# Redesigning a nanobody against ribosomal protein L7Ae

The target is ribosomal protein L7Ae from Bacillaceae, a member of a family of small RNA-binding proteins.

Target sequence: MGKYLNLIGLAYRARKVSLGEDSILQDIRSRKATLVLIANDASGNTRKRLTDKCNSYDIPYRIVGSRQELSHALGKEDRVAVSVKDEGFAKKLMQLIND

The site runs from target Asn55, in a helix, through a loop carrying Asp58 and Pro60, into a strand containing Tyr61 and Arg62. Alongside lies a helix bearing Lys91, Met94 and Gln95.

The binder is a 126-residue nanobody with three binding loops, CDR1 to CDR3, numbered sequentially rather than by an antibody scheme.

Starting design: DVQLVESGGGLVQAGGSLRLSCAASGFTFSVKDMYWGRQAPGKGREWVSGISGRLGVTAYASSVKGRFTISRDNAKNTLYLQMNNLKPEDTALYYCVKQNTNEVNLGGPDLDSGYWGQGTQVTVSS

Structure prediction before any mutation:
């Protein structure tokens, strides 16, 4: 599907992402997150917690894809969001998503 | 208080160029995604271009891609739109728009929830 999903996988293998809500919230609060991606089918509560925190700490976020696509790209199960901790990966991801 | 003040509009012949500016204040300009929108007479608001605050990513409506260039100067809190090869259908009131959230949606933002400036008129004669 989207080329951005392949790049998420590469960023994960390069150890430039965090998974799991607690780790992602930690990345937001410490401003290590340069971009947070949230699946369209994340629960309303999860989306609200993540987007509220991103807005409070001025962290860019994008709601895109599905949990199935995101989990597959990461080789994981039940992944609804990812924190990207590298500006280069974040910039390229947003270019691919916007195309 | 948020203020967005557009300038640089005017009357220009088709094929000509204009550079719009938007002076921003009342928020941390450098971290906010910014947009240009426009409204032609008797039509709804239309997204034209966007530029991210932190990521350096730009996007353009298909009708202006290749002719318009969005840029920003964070030191001057100023957003720009360089408009080349202007066409009569580019005639509109052009608005600087600040998004209220940190959602990066440059290719199709919800401009209804943004803060809009006063606008600057661009008129392209044939």
């Amino acid at each position: 599907m989207g080329k951005y999903l392949n790049l998420i996988g590469l960023a994960y293998r390069a150890r430039k992402v965090s998974l799991g809500e607690d780790s992602i919230l930690q990345d937001i609060r410490s401003r290590k997150a340069t971009l947070v991606l949230i699946a369209n089918d994340a629960s309303g509560n999860t989306r609200k917690r993540l987007t509220d925190k991103c807005n409070s700490y001025d962290i860019p976020y994008r709601i895109v894809g599905s949990r199935q696509e995101l989990s597959h790209a990461l080789g994981k199960e039940d992944r609804v969001a990812v924190s990207v901790k590298d500006e280069g990966f974040a910039k390229k991801l947003m270019q691919l998503i916007n195309d | 208080d948020v203020q967005l003040v557009e300038s640089g509009g005017g009357l220009v012949q088709a094929g000509g160029s204009l550079r719009l500016s938007c002076a921003a204040s009342g928020f941390t300009f450098s971290v906010k995604d910014m947009y240009w929108g426009r409204q032609a007479p008797g039509k709804g608001r239309e997204w034209v271009s966007g530029i991210s605050g932190r990521l350096g990513v730009t996007a353009y409506a298909s009708s202006v891609k290749g002719r318009f260039t969005i840029s920003r100067d964070n030191a001057k809190n100023t957003l720009y739109l360089q408009m080349n090869n202007l066409k009569p259908e580019d005639t509109a009131l052009y608005y600087c728009v600040k998004q209220n959230t940190n959602e990066v949606n440059l290719g199709g933002p919800d401009l209804d929830s943004g803060y809009w400036g006063q606008g600057t008129q661009v008129t392209v004669s044939s």

Initially, CDR1 meets target Asp58, CDR2 reaches Pro60 and the Met94 helix, and CDR3 pairs its backbone with the Tyr61 strand. All structures and binding effects described here come from computation, not from experiment. Each variant makes replacements in the running best binder and is compared with it.

## 1. p.Val31Ser + p.Gly53Ser

In CDR1, Val31 rests against target Asp58, while Gly53 in CDR2 has no stable contact. The variant underperforms in silico.

Ser31 adds a hydrogen bond to Asp58, but Ser53 finds no partner and binder Arg54 leaves target Pro60. A new hydrogen bond evidently does not guarantee a better design.

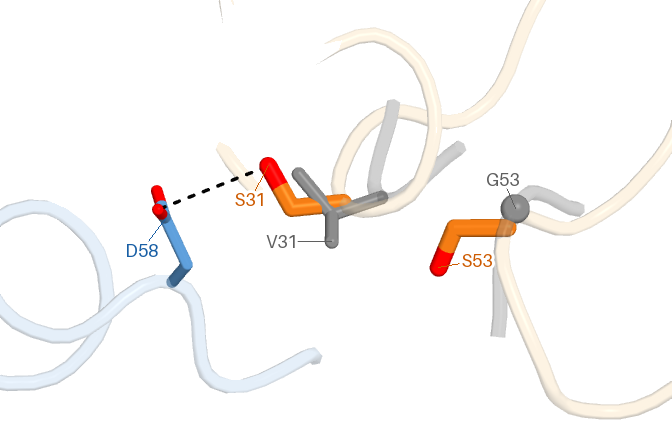
Replacements p.Val31Ser + p.Gly53Ser with target Asp58; close-ups show old side chains gray, new ones orange and target residues blue. Only one of the repeated predictions is pictured each time, with dashes for its possible hydrogen bonds; the description keeps to bonds found in a majority of the models.

## 2. p.Val31Ser + p.Asn105Tyr

Val31, beside target Asp58, is now replaced together with CDR3 Asn105, which grazes target Arg62. Predicted binding is weaker.

Ser31 stays against Asp58 and Tyr105 leans on Arg62. Aromatic rings often pair well with arginine, so these contacts do not explain the decline.

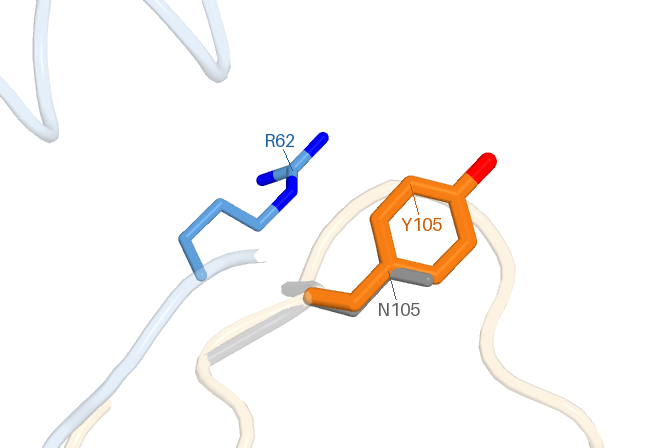
Replacement p.Asn105Tyr with target Arg62.

## 3. p.Asn105Gln

This replacement lengthens the amide side chain that skims target Arg62. The variant ranks about level, so the starting design remains the running best.

Gln105 is just as peripheral, although binder Leu55 picks up target Lys91. The extra methylene apparently reaches nothing useful.

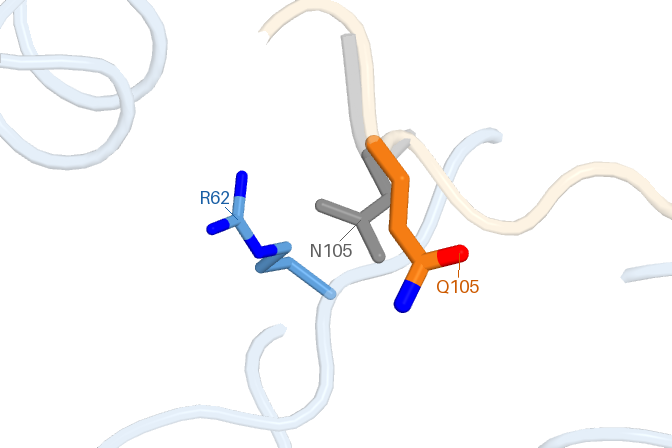
Replacement p.Asn105Gln with target Arg62.

## 4. p.Leu55Ile

Leu55 in CDR2 lies against target Met94. Its isomer leaves predicted binding essentially unchanged and is not kept.

Ile55 touches target Leu35, Pro60, Ala90, Lys91 and Met94. This largely nonpolar patch seems to accept either shape, and broader contact brings no advantage.

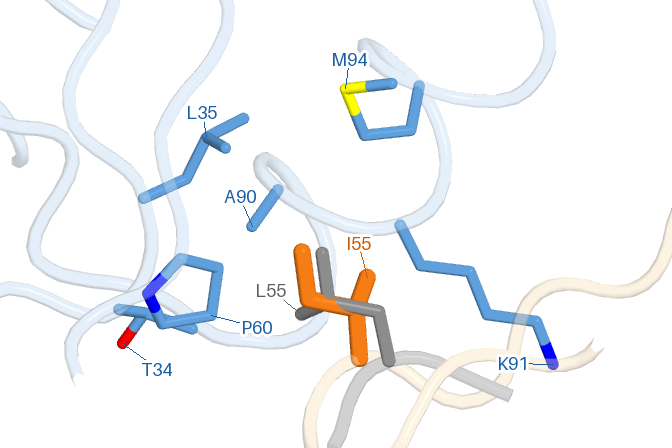
Replacement p.Leu55Ile with target Thr34, Leu35, Pro60, Ala90, Lys91 and Met94.

## 5. p.Asn105Ser + p.Leu106Val

These CDR3 neighbors lightly touch target Arg62 and Asn98, respectively. Shortening both is predicted to impair binding.

Ser105 has no steady partner, Val106 remains marginal, and binder Val57 loses target Gln95. Smaller side chains may fill this edge less well, though either could be responsible.

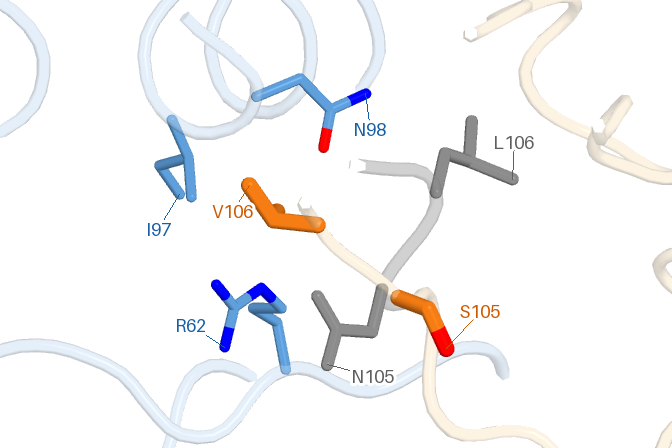
Replacements p.Asn105Ser + p.Leu106Val with target Arg62, Ile97 and Asn98.

## 6. p.Asn102Lys + p.Glu103Asp

CDR3 Asn102 lies against target Asp58 and Tyr61, hydrogen-bonding through its backbone to Asn55 and to the Tyr61 backbone. Glu103 also rests on Tyr61. The variant is a far poorer predicted binder.

It cannot be placed reliably on the target. A long lysine might not fit where the backbones meet, and aspartate offers less surface to the Tyr61 ring.

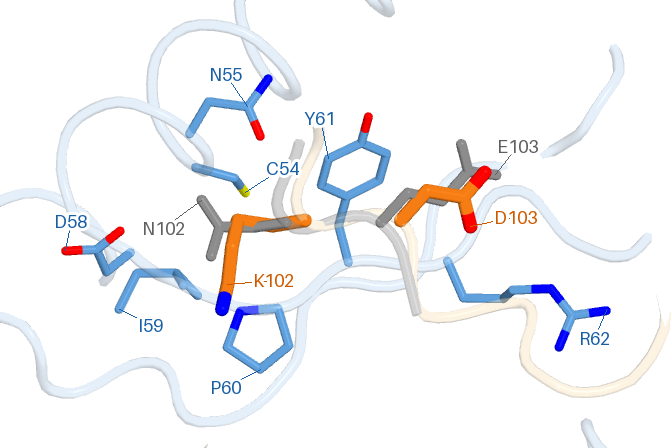
Replacements p.Asn102Lys + p.Glu103Asp with target Asn55, Asp58, Pro60 and Tyr61.

## 7. p.Lys32His + p.Asn102Ile

CDR1 Lys32 forms a salt bridge with target Asp58, and Asn102 sits between Asp58 and Tyr61. Predicted binding is much weaker.

No dependable complex emerges. Mostly neutral histidine is a poor substitute in a salt bridge, and isoleucine brings a nonpolar branch near a charge. Either could disrupt the interface.

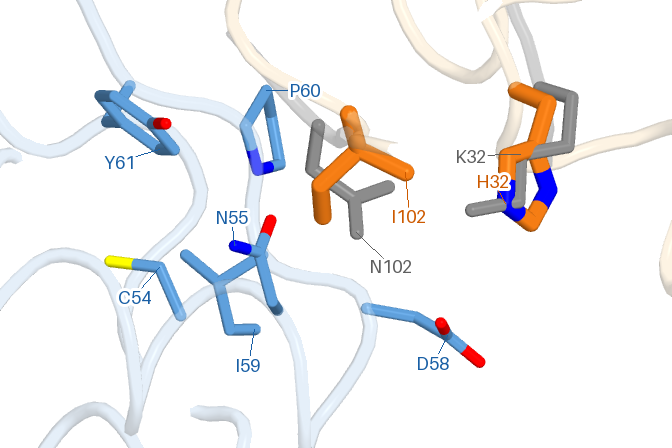
Replacements p.Lys32His + p.Asn102Ile with target Asn55, Asp58, Pro60 and Tyr61.

## 8. p.Glu103Met

Here Glu103, resting on target Tyr61, is replaced alone. The variant ranks worse.

Met103 keeps Tyr61 and adds target Ile63, while binder Leu55 and Val57 gain target Glu87 and Met94, respectively. These gains do not explain the result; perhaps this position prefers a polar tip.

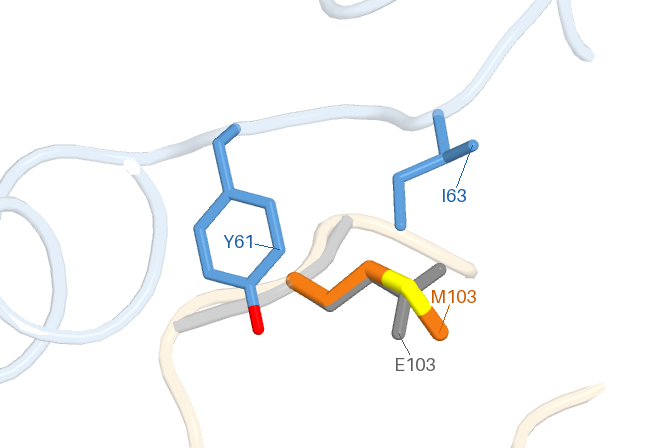
Replacement p.Glu103Met with target Tyr61 and Ile63.

## 9. p.Val31Ser + p.Asp33Asn

Val31 contacts target Asp58, whereas nearby Asp33 has no lasting target contact. The pair outperforms the starting design in silico, and both replacements enter the running best.

Ser31 still meets Asp58, and Asn33 stays off the target. Binder Leu55 gains target Glu87 and Lys91, Val57 gains Met94, and Arg54 releases Pro60. Removing a negative charge near acidic Asp58 may help. Since Ser31 also appears in two poorer variants, Asn33 is the likelier contributor, but neither is tested alone.

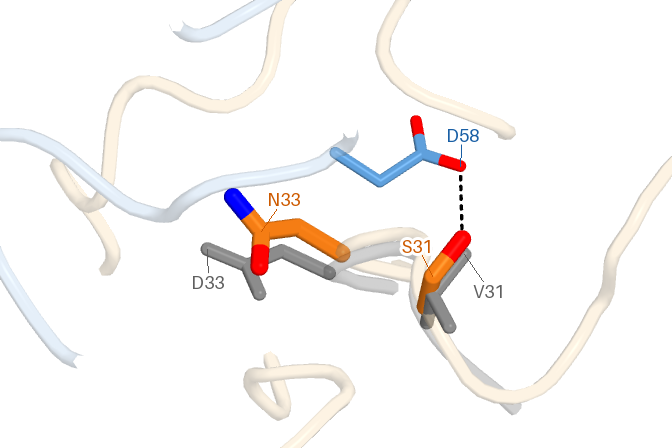
Replacements p.Val31Ser + p.Asp33Asn with target Asp58.

## 10. p.Leu106Ile

Leu106 only brushes target Asn98. Isoleucine makes no appreciable difference to predicted binding and is not adopted.

Ile106 has no steady contact. Binder Arg54 regains target Pro60, while Leu55 and Val57 loosen their hold on the Met94 helix, shifts that may cancel out.

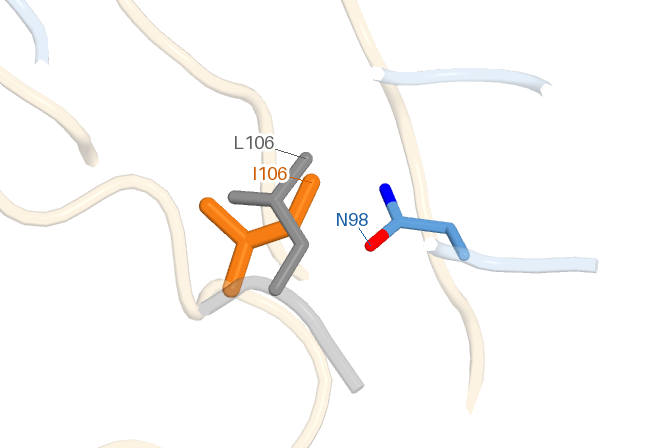
Replacement p.Leu106Ile with target Asn98.

## 11. p.Leu55Ile

Leu55 now touches target Glu87, Ala90, Lys91 and Met94. In this setting too, isoleucine ranks about the same, and leucine stays.

Ile55 retains Ala90 and Met94. Binder Arg54 meets target Pro60 and hydrogen-bonds to the backbone of target Arg31 and Ala33. CDR2 seems to have several comparable ways of settling.

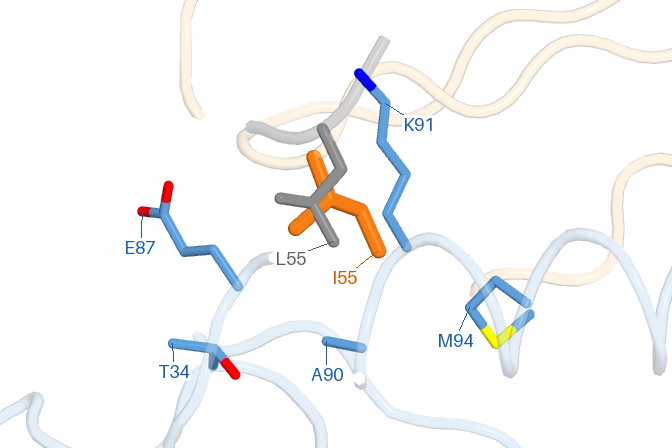
Replacement p.Leu55Ile with target Thr34, Glu87, Ala90, Lys91 and Met94.

## 12. p.Thr101Glu

Thr101 in CDR3 sits at the fringe of target Asn55 and Tyr61. Glutamate gives a poorer predicted binder.

Glu101 hydrogen-bonds to both, and binder Glu103 gains target Arg62 and the Ile63 backbone. However, binder Leu55 loses target Glu87 and Lys91. Accommodating a long, charged side chain may cost more than its bonds return.

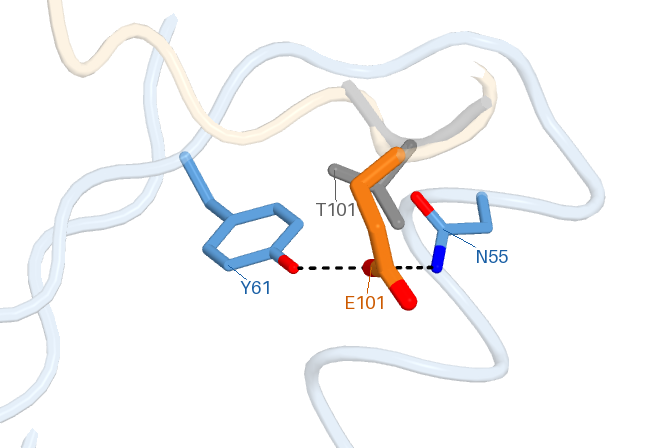
Replacement p.Thr101Glu with target Asn55 and Tyr61.

## 13. p.Arg54Lys + p.Thr101Ser

Arg54 skims target Arg31, Asp58, Ile59 and Pro60, while Thr101 grazes Asn55 and Tyr61. Predicted binding holds steady, and the running best is unchanged.

Lys54 has no stable partner, Ser101 remains peripheral, and binder Leu55 shifts from the Met94 helix to target Pro60. Conservative replacements appear tolerable at these margins.

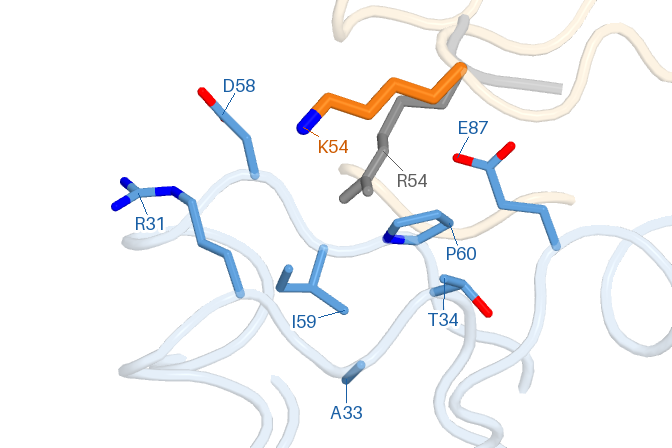
Replacement p.Arg54Lys with target Arg31, Asp58, Ile59 and Pro60.

## 14. p.Asn102Asp + p.Val104Asn

Asn102 now hydrogen-bonds to target Asp58 as well as Asn55 and Tyr61. Val104 covers target Pro60 and Met94, with backbone bonds to Tyr61 and Arg62. The variant underperforms severely in silico.

Its position on the target is uncertain. Asp102 would plausibly repel Asp58, and Asn104 would put a polar group on a nonpolar patch.

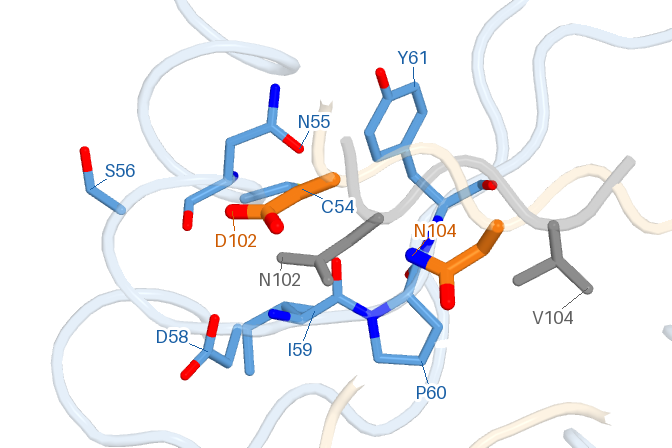
Replacements p.Asn102Asp + p.Val104Asn, laid onto the earlier design's pose, with target Asn55, Asp58, Pro60 and Tyr61.

## 15. p.Asn102Asp + p.Asn105Leu

Asn102, bonded to target Asn55, Asp58 and Tyr61, is replaced alongside Asn105, which lightly touches Arg62 and Asn98. This combination ranks far worse.

Again no reliable arrangement is found, even with Val104 intact. Every variant replacing Asn102 has this result, which implicates that position, although each carries a second replacement.

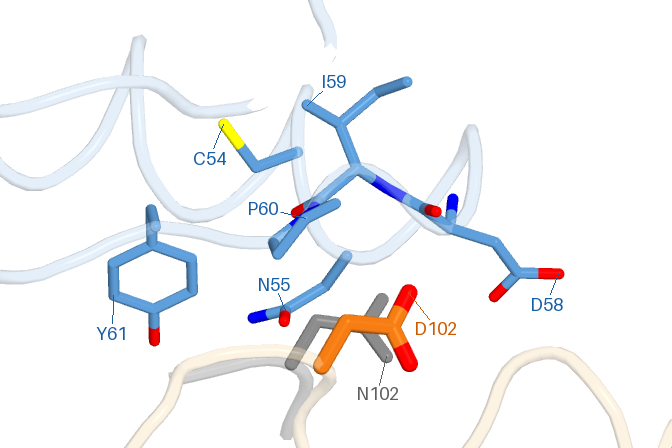
Replacement p.Asn102Asp, laid onto the earlier design's pose, with target Asn55, Asp58, Pro60 and Tyr61.

## 16. p.Thr101Arg

Thr101, at the edge of target Asn55 and Tyr61, takes a positive charge. The replacement is predicted to impair binding.

Arg101 makes the same faint contacts, so they offer no explanation. With glutamate also unfavorable and serine apparently tolerated, this position may prefer a small, neutral residue.

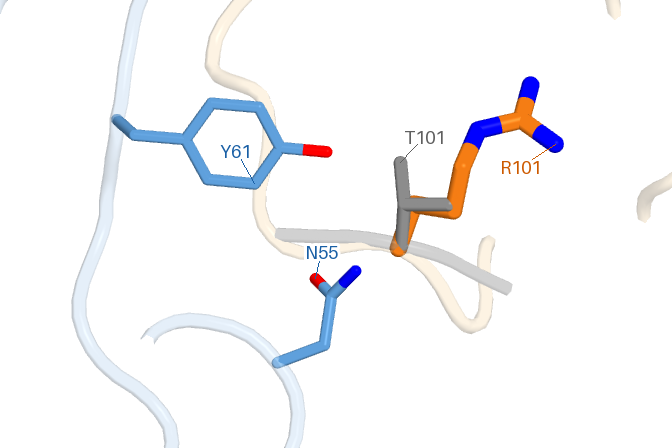
Replacement p.Thr101Arg with target Asn55 and Tyr61.

## 17. p.Ser52Ile

Ser52 in CDR2 makes only glancing contact with target Met94. With isoleucine, predicted binding is much stronger, and this variant becomes the running best.

Ile52 itself still only grazes Met94. Elsewhere, binder Leu106 settles onto Met94, the Gly107 backbone hydrogen-bonds to target Asn98, and Lys32 lies against Asp58. Binder Leu55 gives up target Ala90 and Met94, and Val57 gives up Gln95. The benefit is probably indirect: a larger nonpolar side chain may brace the loops and seat CDR3 against the helix.

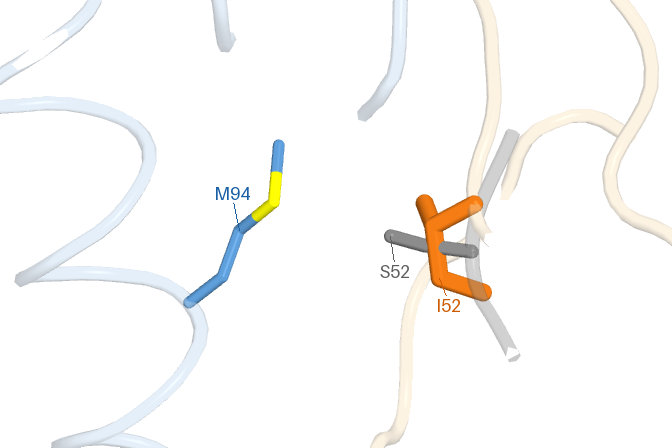
Replacement p.Ser52Ile with target Met94.

## 18. p.Val57Pro

Val57 in CDR2 rests on target Lys91 and Met94. The proline variant ranks worse.

Pro57 keeps both contacts, but binder Leu106 loses target Met94 and its backbone bond to Asn98, and Lys32 fits less closely against Asp58. Proline's constrained backbone may disturb the neighboring loops.

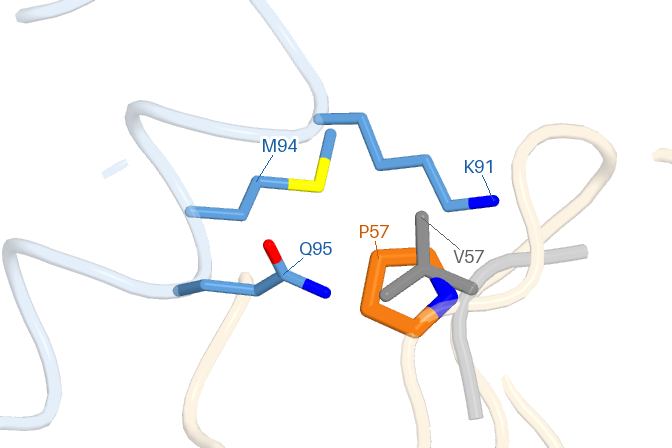
Replacement p.Val57Pro with target Lys91, Met94 and Gln95.

## 19. p.Leu55Tyr + p.Leu106Tyr

Leu55 contacts target Glu87 and Lys91. Leu106 lies along Met94, Gln95 and Asn98, with a backbone bond to Asn98. The double tyrosine is a much poorer predicted binder.

Tyr55 touches target Thr34, Glu87 and Met94 and hydrogen-bonds to the Thr34 backbone. Tyr106 keeps Met94 and Asn98, but the backbone bonds from binder positions 106 and 107 to Asn98 disappear, and Lys32 loosens against Asp58. One or both rings may be too bulky for close seating.

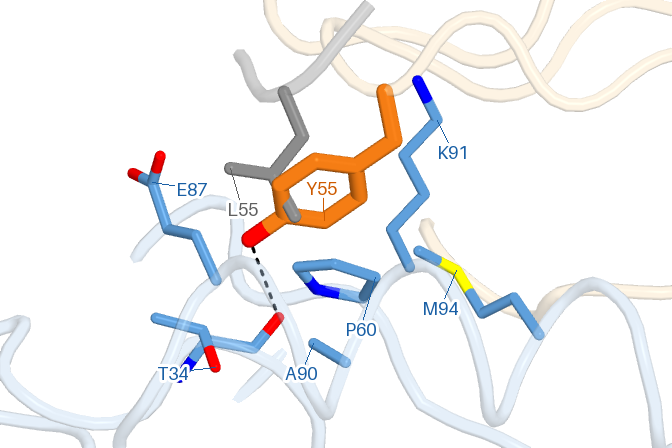
Replacement p.Leu55Tyr with target Thr34, Glu87, Lys91 and Met94.

## The overall best design

Variant 17 is the best design, carrying p.Val31Ser + p.Asp33Asn + p.Ser52Ile. It far outperforms the starting design in silico, and its interface is modelled with confidence.

Final sequence: DVQLVESGGGLVQAGGSLRLSCAASGFTFSSKNMYWGRQAPGKGREWVSGIIGRLGVTAYASSVKGRFTISRDNAKNTLYLQMNNLKPEDTALYYCVKQNTNEVNLGGPDLDSGYWGQGTQVTVSS

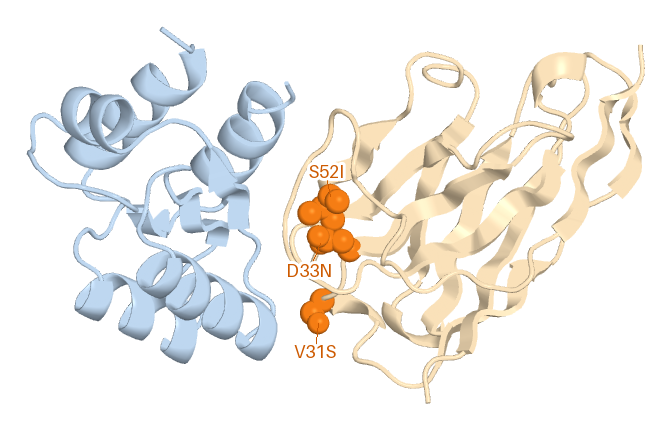
The whole final complex, with the target pale blue, the binder pale orange and side chains that differ from the start as orange spheres.

## What this target wants from a binder

The predictions favor a CDR3 whose backbone pairs with target Tyr61. They support keeping the small, neutral amide of binder Asn102 beside Asp58, Glu103 against Tyr61, and nonpolar Val104 over Pro60 and Met94. In CDR1, Lys32 supplies a positive charge for target Asp58 and Ser31 a hydrogen bond, with neutral Asn33 nearby.

Along the Met94 helix, the predictions favor aliphatic binder side chains: leucine or isoleucine at 55, valine at 57 and leucine at 106, with the backbone of 106 and 107 reaching target Asn98. Isoleucine at 52 gives the clearest predicted gain despite little direct contact.

They disfavor long, charged residues at binder position 101, methionine at 103, proline at 57, paired tyrosines at 55 and 106, and every tested combination that replaces Asn102. Extra contacts often bring no predicted benefit, so a replacement is best judged by how the whole interface responds.